An arginine on a strand of the target, a BON domain-containing protein from Gammaproteobacteria, stood out in a site otherwise rich in acidic and aliphatic side chains. The binder was an antibody Fv. All structures and binding outcomes here were computed, with nothing measured.

Target sequence: MSTQQSTREAITDGVITAKVRAALGEDSITASYDIRVETLAGIVELSGFVGTDIVRIEALHVTEHVHGVLRVQDLLDVRSCD

Starting Fv: VH: QVQLQESGPGLVKPSETLSLTCTVSGGSISNRNYEWGWIRQPPGKGLEWIGSISHNGRTYYNPSLKSRVTISVDTSKNQFSLKMNSMTAADTAVYYCARDYSQIIRDGGPVYLFYIDYWGQGTLVTVSS VL: QSALTQPPSVSGAPGQRVAISCTGSSAKTGVSIRIHWYQQLPRTAPKLLIYGGSNRPSGVPDRFSGSQSGTSASLVITGLQPEDEADYFCQSLDSSTAATVFGTGTKVTVL

The predicted pose of the binder on its target:
């Protein structure tokens, strides 16, 4: 694990994942869903189940505006849960 | 079988805007596994990626072209389009539309695959007075 | 916005083996980001030849093979045939911008 000044100046995939998870948890529309987040070289994959397309669109919007996110892969599945 | 067909003018005057459309047949433009891209090739030279649009409308652009490129999708017509402003002679090229496969897979860890599995036939665009 | 580096040309006699290298910086290639290859026959659109570093799509002869180690990839053509005379491009992703980048291209000449 890097502890150097360069780590503070570079955005790592771990930092991006943490920021995306935080942003989704702070957003009132997405906060109640268990959205899984994986990041590779600034490409963020979202997966899991959401209740409506509105939630899906909001999750993508929130994620793409996180600093360091370059692309978002949408693997969310829209389902009505009991 | 998916097919891609470019359409648009073959001649554009300097400083004007290029407008091309790609019509997709044999498959849906809304399929979430794919993005829809534009690539160009100046005569006798290599390939340059212009940009792509995802199934949900998000766009990604070559940073060197981003200021003058817009890619859009019309799902009702199963089409996507390219606009490129401020054309110059250096923009003379064959323009290809493309279907891009885009997915993170697991192969001993996360791996990003982004490759073009279908290309249009290409259309020559000449920029001349 | 940097292209991946390929030799400008390679040549071989029919039946011989030729290899094409594709080299990028660590920011553009690596274990997590795979290199893909395209064949462009004269006056035609490119077509996918190898994806994911080493996978052949259906219809691509097994005399074409790809490999990738770190930031470098190689396309090998064995049993070279006259119809293999074409331009070959590698392609990857620039990990700093997530932009798609192509290699500089290699012309294969069959002697």
């Amino acid at each position: 694990m890097s502890t150097q000044q360069s780590t503070r100046e570079a955005i790592t995939d771990g930092v991006i994942t943490a920021k995306v998870r935080a942003a989704l948890g702070e957003d009132s529309i997405t906060a109640s869903y268990d959205i899984r987040v994986e990041t590779l070289a600034g490409i963020v994959e979202l997966s899991g189940f959401v209740g409506t397309d509105i939630v899906r669109i909001e999750a993508l919007h929130v994620t793409e505006h996180v600093h360091g996110v370059l692309r978002v892969q949408d693997l969310l599945d829209v389902r009505s849960c009991d | 079988q998916v097919q891609l067909q470019e359409s648009g003018p073959g001649l554009v005057k300097p400083s004007e805007t290029l407008s091309l459309t790609c019509t997709v047949s044999g498959g849906s433009i809304s399929n979430r596994n794919y993005e829809w891209g534009w690539i160009r090739q100046p005569p006798g030279k290599g390939l340059e990626w212009i940009g792509s649009i995802s199934h949900n409308g998000r766009t990604y652009y070559n940073p060197s072209l981003k200021s003058r490129v817009t890619i859009s999708v019309d799902t009702s017509k199963n089409q996507f389009s390219l606009k490129m402003n401020s054309m110059t002679a250096a923009d003379t090229a064959v323009y290809y539309c493309a279907r891009d496969y885009s997915q993170i897979i697991r192969d001993g860890g996360p791996v990003y695959l982004f490759y073009i599995d279908y290309w249009g036939q290409g259309t020559l665009v000449t920029v001349s007075s | 916005q940097s292209a991946l580096t390929q030799p400008p040309s390679v040549s071989g006699a029919p039946g011989q083996r030729v290899a094409i290298s594709c080299t990028g910086s660590s920011a553009k290639t690596g274990v997590s980001i795979r290199i893909h290859w395209y064949q462009q026959l004269p006056r035609t659109a490119p077509k996918l030849l190898i994806y994911g570093g080493s996978n052949r799509p259906s219809g691509v002869p097994d005399r074409f093979s790809g490999s990738q180690s770190g930031t470098s990839a190689s396309l090998v053509i064995t049993g070279l045939q006259p119809e293999d005379e074409a331009d070959y491009f590698c392609q990857s992703l620039d990990s700093s911008t997530a932009a798609t980048v192509f290699g500089t291209g290699t012309k294969v000449t069959v002697l």

Numbering runs sequentially along each chain. Binder residues are marked heavy or light, and all others belong to the target.

At the start, that arginine, Arg71, formed a salt bridge with heavy Glu35 and lay against heavy Tyr60, heavy Phe114 and light Ala98. Heavy CDR-H3 covered the strand residues Glu38, Ile43, Glu45 and Gln73, while CDR-H2 reached Glu64 on a helix. Each trial was compared with the parent, the best design up to then.

Trial 1 put threonine in place of heavy Asn56, which grazed Leu60 and Asp74, and lysine in place of heavy Pro110, which grazed Leu40. Predicted affinity rose, and both were kept. The threonine packed against Leu60. The lysine paired with Glu38, hydrogen-bonded to the Thr39 backbone and lay along Leu40. A long chain with a charged tip plausibly suited this mixed patch, though the substitutions were not separated.

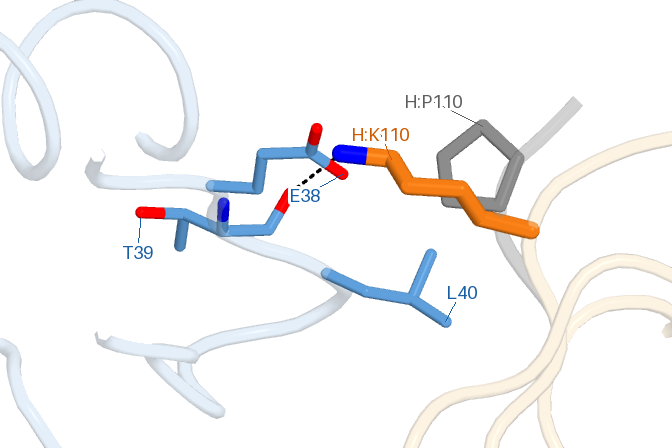
Lysine (orange) in place of heavy Pro110 (gray), with target residues Glu38, Thr39 and Leu40 (blue). The close-ups each come from a single predicted structure, whose polar contacts are dashed; the description keeps to bonds found in a majority of the models.

Trial 2 tested serine in place of heavy Tyr60, which rested on Arg71, and asparagine in place of heavy Ser102, a hydrogen-bond partner of Gln73. The result was a predicted loss. No reliable pose emerged, so the cost of removing the ring beside Arg71 could only be guessed.

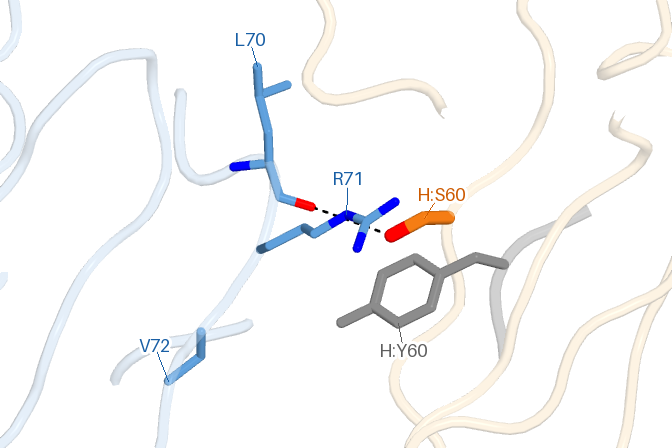
Serine in place of heavy Tyr60, near Leu70, Arg71 and Val72.

In trial 3, arginine went in place of heavy Tyr112 and proline in place of light Leu93; the tyrosine had packed on Ile43, which the leucine only brushed. The design scored below the parent. The new arginine still reached Ile43 but brought its positive charge close to Arg71, a possible repulsion. The proline made no lasting contact, and heavy Lys110 lost its bond to Thr39.

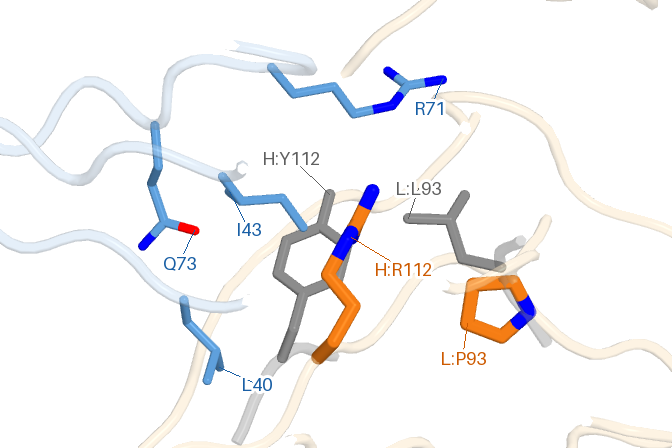
Arginine in place of heavy Tyr112 and proline in place of light Leu93, with Leu40, Ile43, Arg71 and Gln73.

Trial 4 introduced aspartate in place of heavy Ser52, at the fringe of Arg71, and arginine in place of heavy Gln103, which skimmed Gln73 and Leu75. A predicted gain followed, making this the parent. The aspartate formed a salt bridge with Arg71, and the arginine formed one with Glu45 while packing on Leu75. Turning marginal polar contacts into complementary charge pairs was the likely benefit.

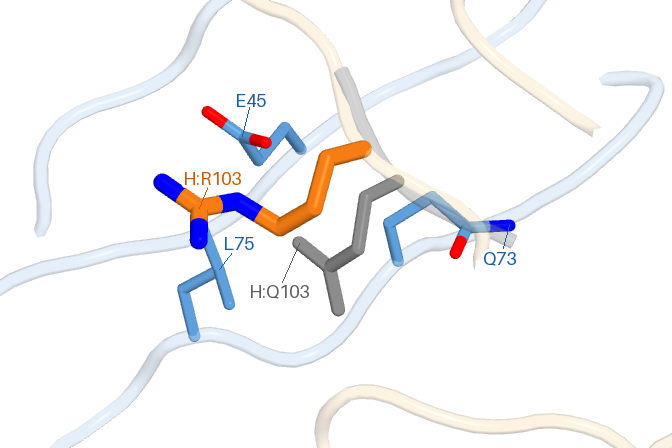
Arginine in place of heavy Gln103, with Glu45, Gln73 and Leu75.

Trial 5 restored asparagine in place of heavy Thr56, by then only brushing Leu60 and Asp74, and added aspartate in place of light Thr29, which had no stable contact. Predicted affinity was essentially unchanged, and the parent stayed. The asparagine and heavy His55 hydrogen-bonded to Asp74, while the aspartate found no partner. These bonds may merely have replaced bonds to water.

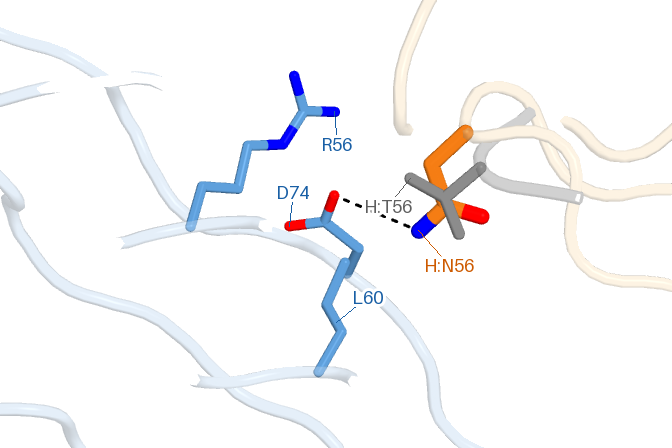
Asparagine in place of heavy Thr56, with Arg56, Leu60 and Asp74.

Trial 6 placed aspartate at heavy Ile104, which packed on Ile43 and Glu45 and bonded to Glu45 through its backbone, and asparagine in place of the uninvolved light Thr29. Predicted affinity fell. The aspartate kept only faint contact with Glu45 and Gln73, and the asparagine grazed Thr12 and Asp13. Trading hydrophobic packing for an acid beside a glutamate probably did the harm.

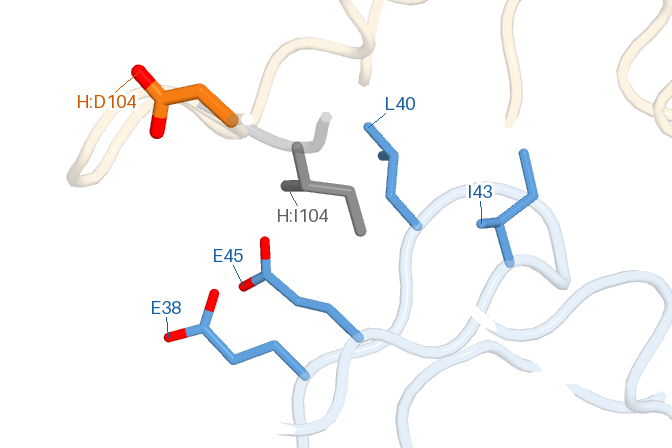
Aspartate in place of heavy Ile104, with Glu38, Leu40, Ile43 and Glu45.

Trial 7 combined glutamate in place of heavy Tyr60, which lay on Arg71 and bonded to the Val72 backbone, with proline in place of light Ser95, loosely near Glu9, Ala41 and Leu70. It scored below the parent. The glutamate touched Arg71 without forming a salt bridge, and the Val72 bond vanished; the proline only grazed Leu70. Opposite charge seemed a poor exchange for tyrosine's ring and hydroxyl, though the proline may have contributed.

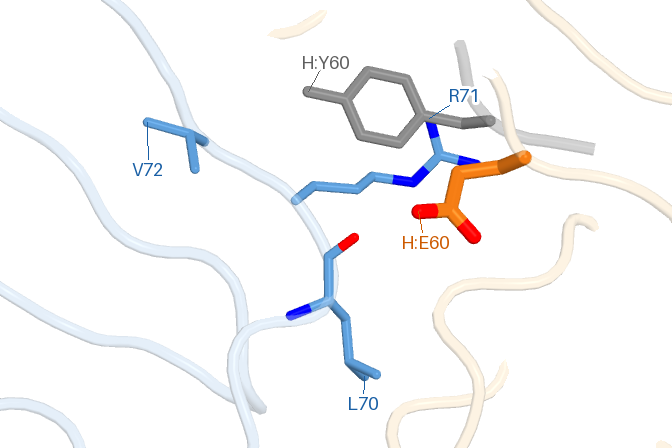
Glutamate in place of heavy Tyr60, with Leu70, Arg71 and Val72.

Trial 8 made one substitution, tyrosine in place of heavy Arg103, the partner of Glu45 and Leu75. Predicted affinity fell sharply. The ring still packed on Leu75, but the salt bridge was gone, as were heavy Ile104's packing on Glu45 and heavy Lys110's bond to Thr39. The charge pair had apparently helped seat the whole loop.

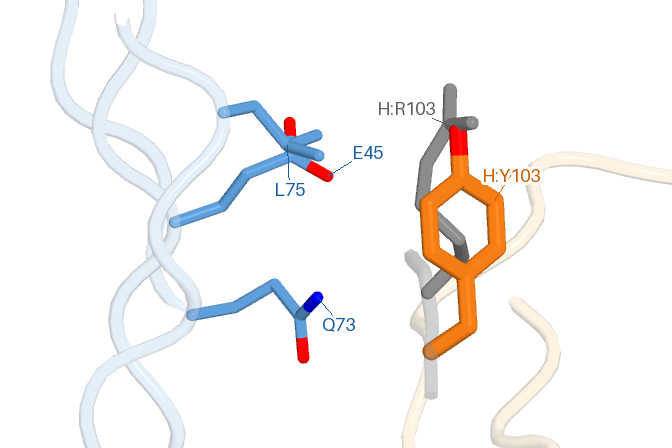
Tyrosine in place of heavy Arg103, with Glu45, Gln73 and Leu75.

Trial 9 tried tyrosine in place of heavy Asp52, which was paired with Arg71, and aspartate in place of light Thr29, still clear of the target. The predicted loss was large. Tyrosine packed on Arg71, heavy Phe114 came away from it, and the aspartate touched nothing steadily. Since that aspartate had appeared harmless in trial 5, the broken salt bridge was the likelier cause.

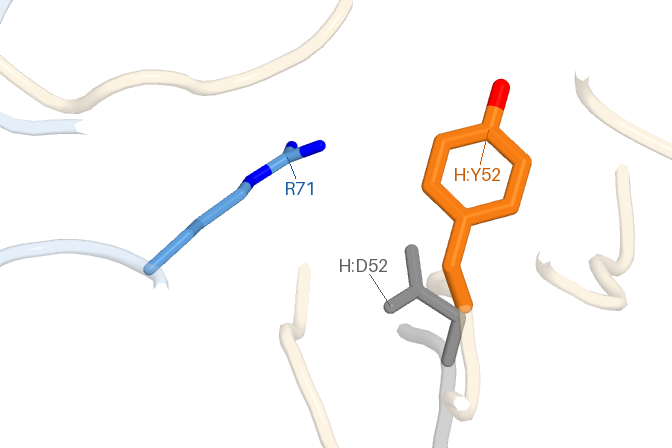
Tyrosine in place of heavy Asp52, beside Arg71.

Trial 10 put serine in place of heavy Arg32, which packed on Leu75 and bonded to the Leu75 and Leu76 backbone. It also put tyrosine in place of heavy Asn33 and glycine in place of light Val31, neither of which had held the target. The design scored above the parent and replaced it. The serine's backbone bonded to Gln73, the tyrosine took over on Leu75, and the glycine stayed clear. An aromatic ring may have covered the leucine better, but the credit could not be divided.

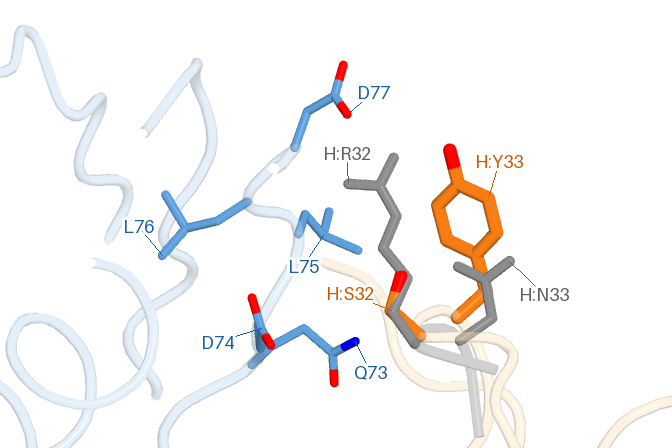
Serine in place of heavy Arg32 and tyrosine in place of heavy Asn33, with the stretch from Gln73 to Asp77.

Trial 11 paired tyrosine in place of heavy Arg103, still on Glu45 and Leu75, with glutamate in place of light Ala98, which sat against Leu70. Predicted affinity dropped steeply, and the complex could not be modelled with confidence. The tyrosine alone had been costly in trial 8, so the glutamate's effect remained unknown.

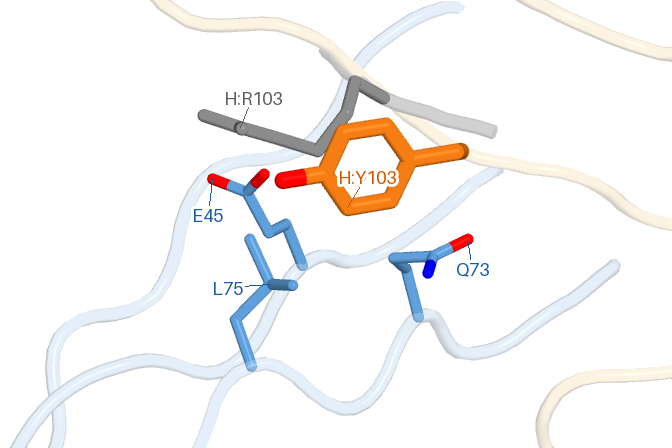
Tyrosine in place of heavy Arg103, near Glu45, Gln73 and Leu75.

In trial 12, isoleucine stood in place of heavy Asp52, the partner of Arg71, and phenylalanine in place of heavy Arg106, then only skimming Glu38. This brought a predicted loss. The phenylalanine packed on Glu38, but the isoleucine hardly reached Arg71. As in trial 9, an uncharged side chain seemed unable to make up for the salt bridge.

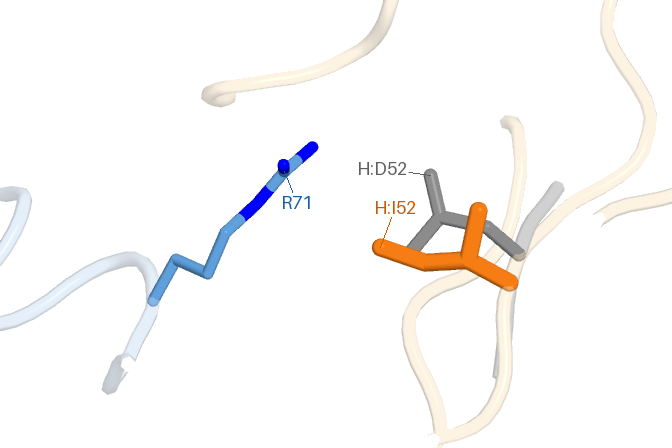
Isoleucine in place of heavy Asp52, beside Arg71.

Trial 13 used leucine in place of heavy Arg58, which lay against Leu60 and Glu64, and serine in place of light Lys28, at the edge of Glu9. It scored level with the parent and was not kept. The leucine settled on Val72, heavy Thr56 packed on Leu60, and the serine remained marginal. One set of packing contacts may have compensated for another.

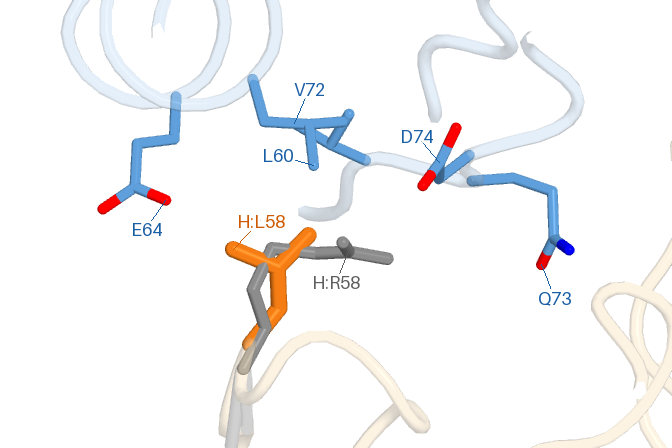
Leucine in place of heavy Arg58, with Leu60, Glu64, Val72, Gln73 and Asp74.

Trial 14 brought phenylalanine in place of heavy Tyr112, on Ile43, and threonine in place of light Ile33, which brushed Ala41 and Ile43. Predicted affinity fell. The phenylalanine packed on Ile43 and Gln73, the threonine lost touch, and heavy Ser32 let go of Gln73. With the ring's packing preserved and new bonds forming elsewhere, the contacts gave no clear explanation.

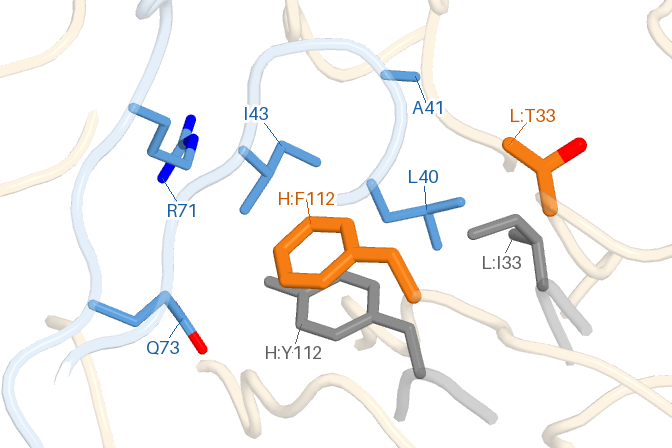
Phenylalanine in place of heavy Tyr112 and threonine in place of light Ile33, with Leu40, Ala41, Ile43, Arg71 and Gln73.

Trial 15 put arginine in place of both heavy Ser32, backbone-bonded to Gln73, and heavy Tyr112, on Ile43, with leucine in place of heavy Phe114, on Arg71. The design scored below the parent. Heavy Arg32 engaged Leu75 and Asp77, heavy Arg112 reached Leu40, Ile43 and Gln73, and the leucine scarcely met Arg71. These ample contacts did not account for the loss, though every design lacking heavy Tyr112 had fared worse.

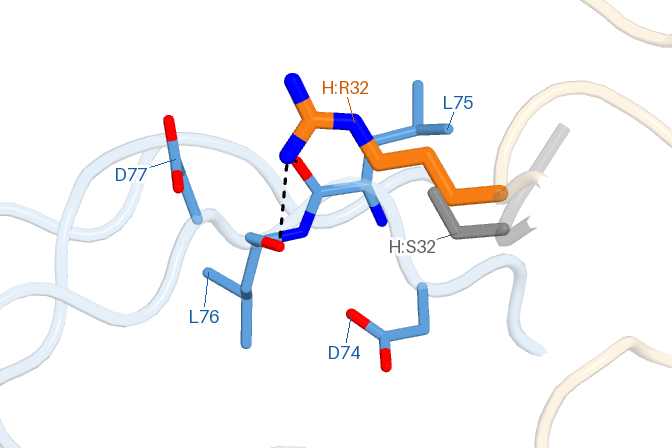
Arginine in place of heavy Ser32, with Asp74, Leu75, Leu76 and Asp77.

Trial 16 tested only asparagine in place of heavy Phe114, which packed on Arg71. Predicted affinity rose, and the substitution was carried forward. The asparagine made no stable target contact, and side contacts were lost too, with heavy Ser32 and heavy Ser102 each giving up a hydrogen bond to Gln73. The contacts left the gain unexplained; perhaps a small polar neighbor better suited the charge pairs around Arg71.

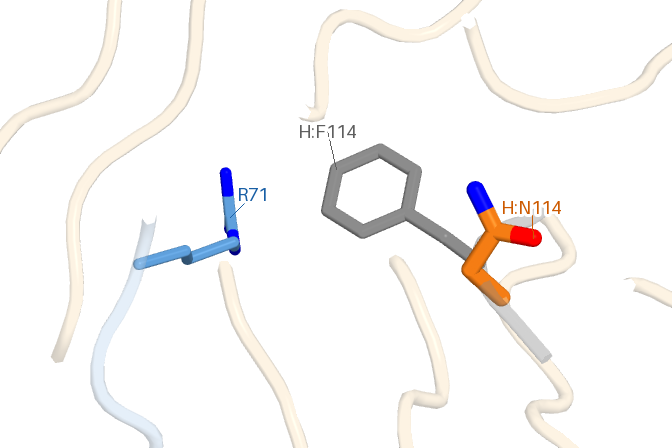
Asparagine in place of heavy Phe114, near Arg71.

Trial 17 set tryptophan in place of heavy Ser54, which had no steady contact, and asparagine in place of heavy Thr56, loosely near Arg56, Leu60 and Asp74. A predicted loss resulted. The tryptophan packed on Gln73 and Asp74, and the asparagine again bonded to Asp74. The asparagine had seemed tolerated in trial 5, which cast suspicion on the bulky ring covering polar groups.

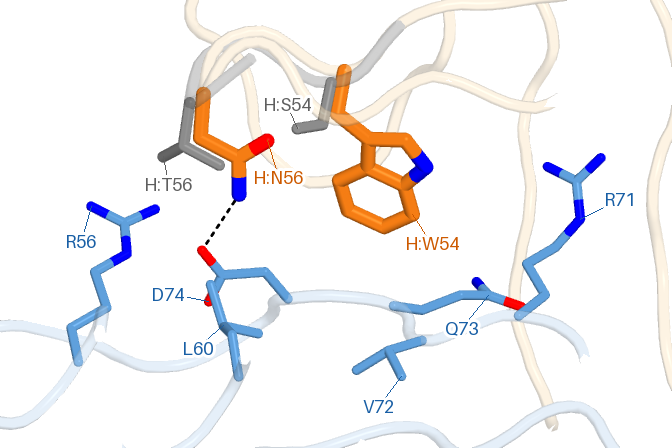
Tryptophan in place of heavy Ser54 and asparagine in place of heavy Thr56, with Arg56, Leu60 and the stretch from Arg71 to Asp74.

The design from trial 16 was the best overall, with a confidently modelled interface and predicted affinity far above the start. It carried heavy Ser32, Tyr33, Asp52, Thr56, Arg103, Lys110 and Asn114, along with light Gly31.

Final Fv: VH: QVQLQESGPGLVKPSETLSLTCTVSGGSISNSYYEWGWIRQPPGKGLEWIGDISHTGRTYYNPSLKSRVTISVDTSKNQFSLKMNSMTAADTAVYYCARDYSRIIRDGGKVYLNYIDYWGQGTLVTVSS VL: QSALTQPPSVSGAPGQRVAISCTGSSAKTGGSIRIHWYQQLPRTAPKLLIYGGSNRPSGVPDRFSGSQSGTSASLVITGLQPEDEADYFCQSLDSSTAATVFGTGTKVTVL

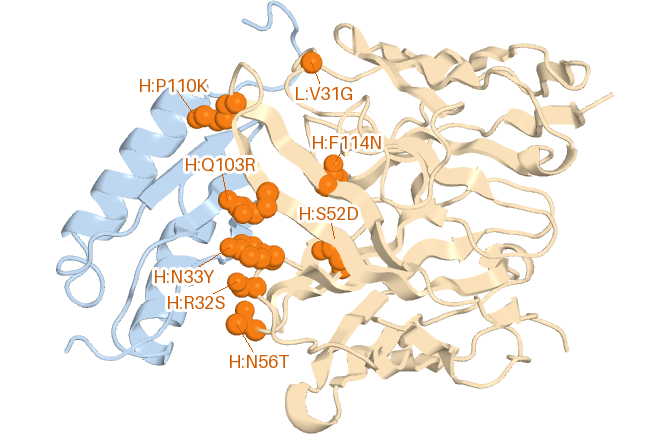
The final complex, with the target pale blue, the binder pale orange and side chains that differ from the start as orange spheres.

The predictions favored matched charges across the target's strands. Arg71 was best met by acids, heavy Glu35 and heavy Asp52, with heavy Tyr60 alongside bonding to the Val72 backbone. Glu45 called for heavy Arg103, the most clearly isolated requirement, and Glu38 was well served by heavy Lys110. Between and beside these pairs, the favored designs covered Leu40 and Ile43 with heavy Ile104, Ile43 also with heavy Tyr112, and Leu75 with heavy Tyr33. At heavy position 114, asparagine was preferred to phenylalanine, while positions 56 and 58, facing the helix, appeared tolerant.

The predictions argued against uncharged residues at heavy positions 52 and 103. Less firmly, because other substitutions came with them, they disfavored an acid at heavy 104, tryptophan at heavy 54 and the loss of either heavy Tyr60 or heavy Tyr112. Extra contacts alone did not reliably raise predicted affinity.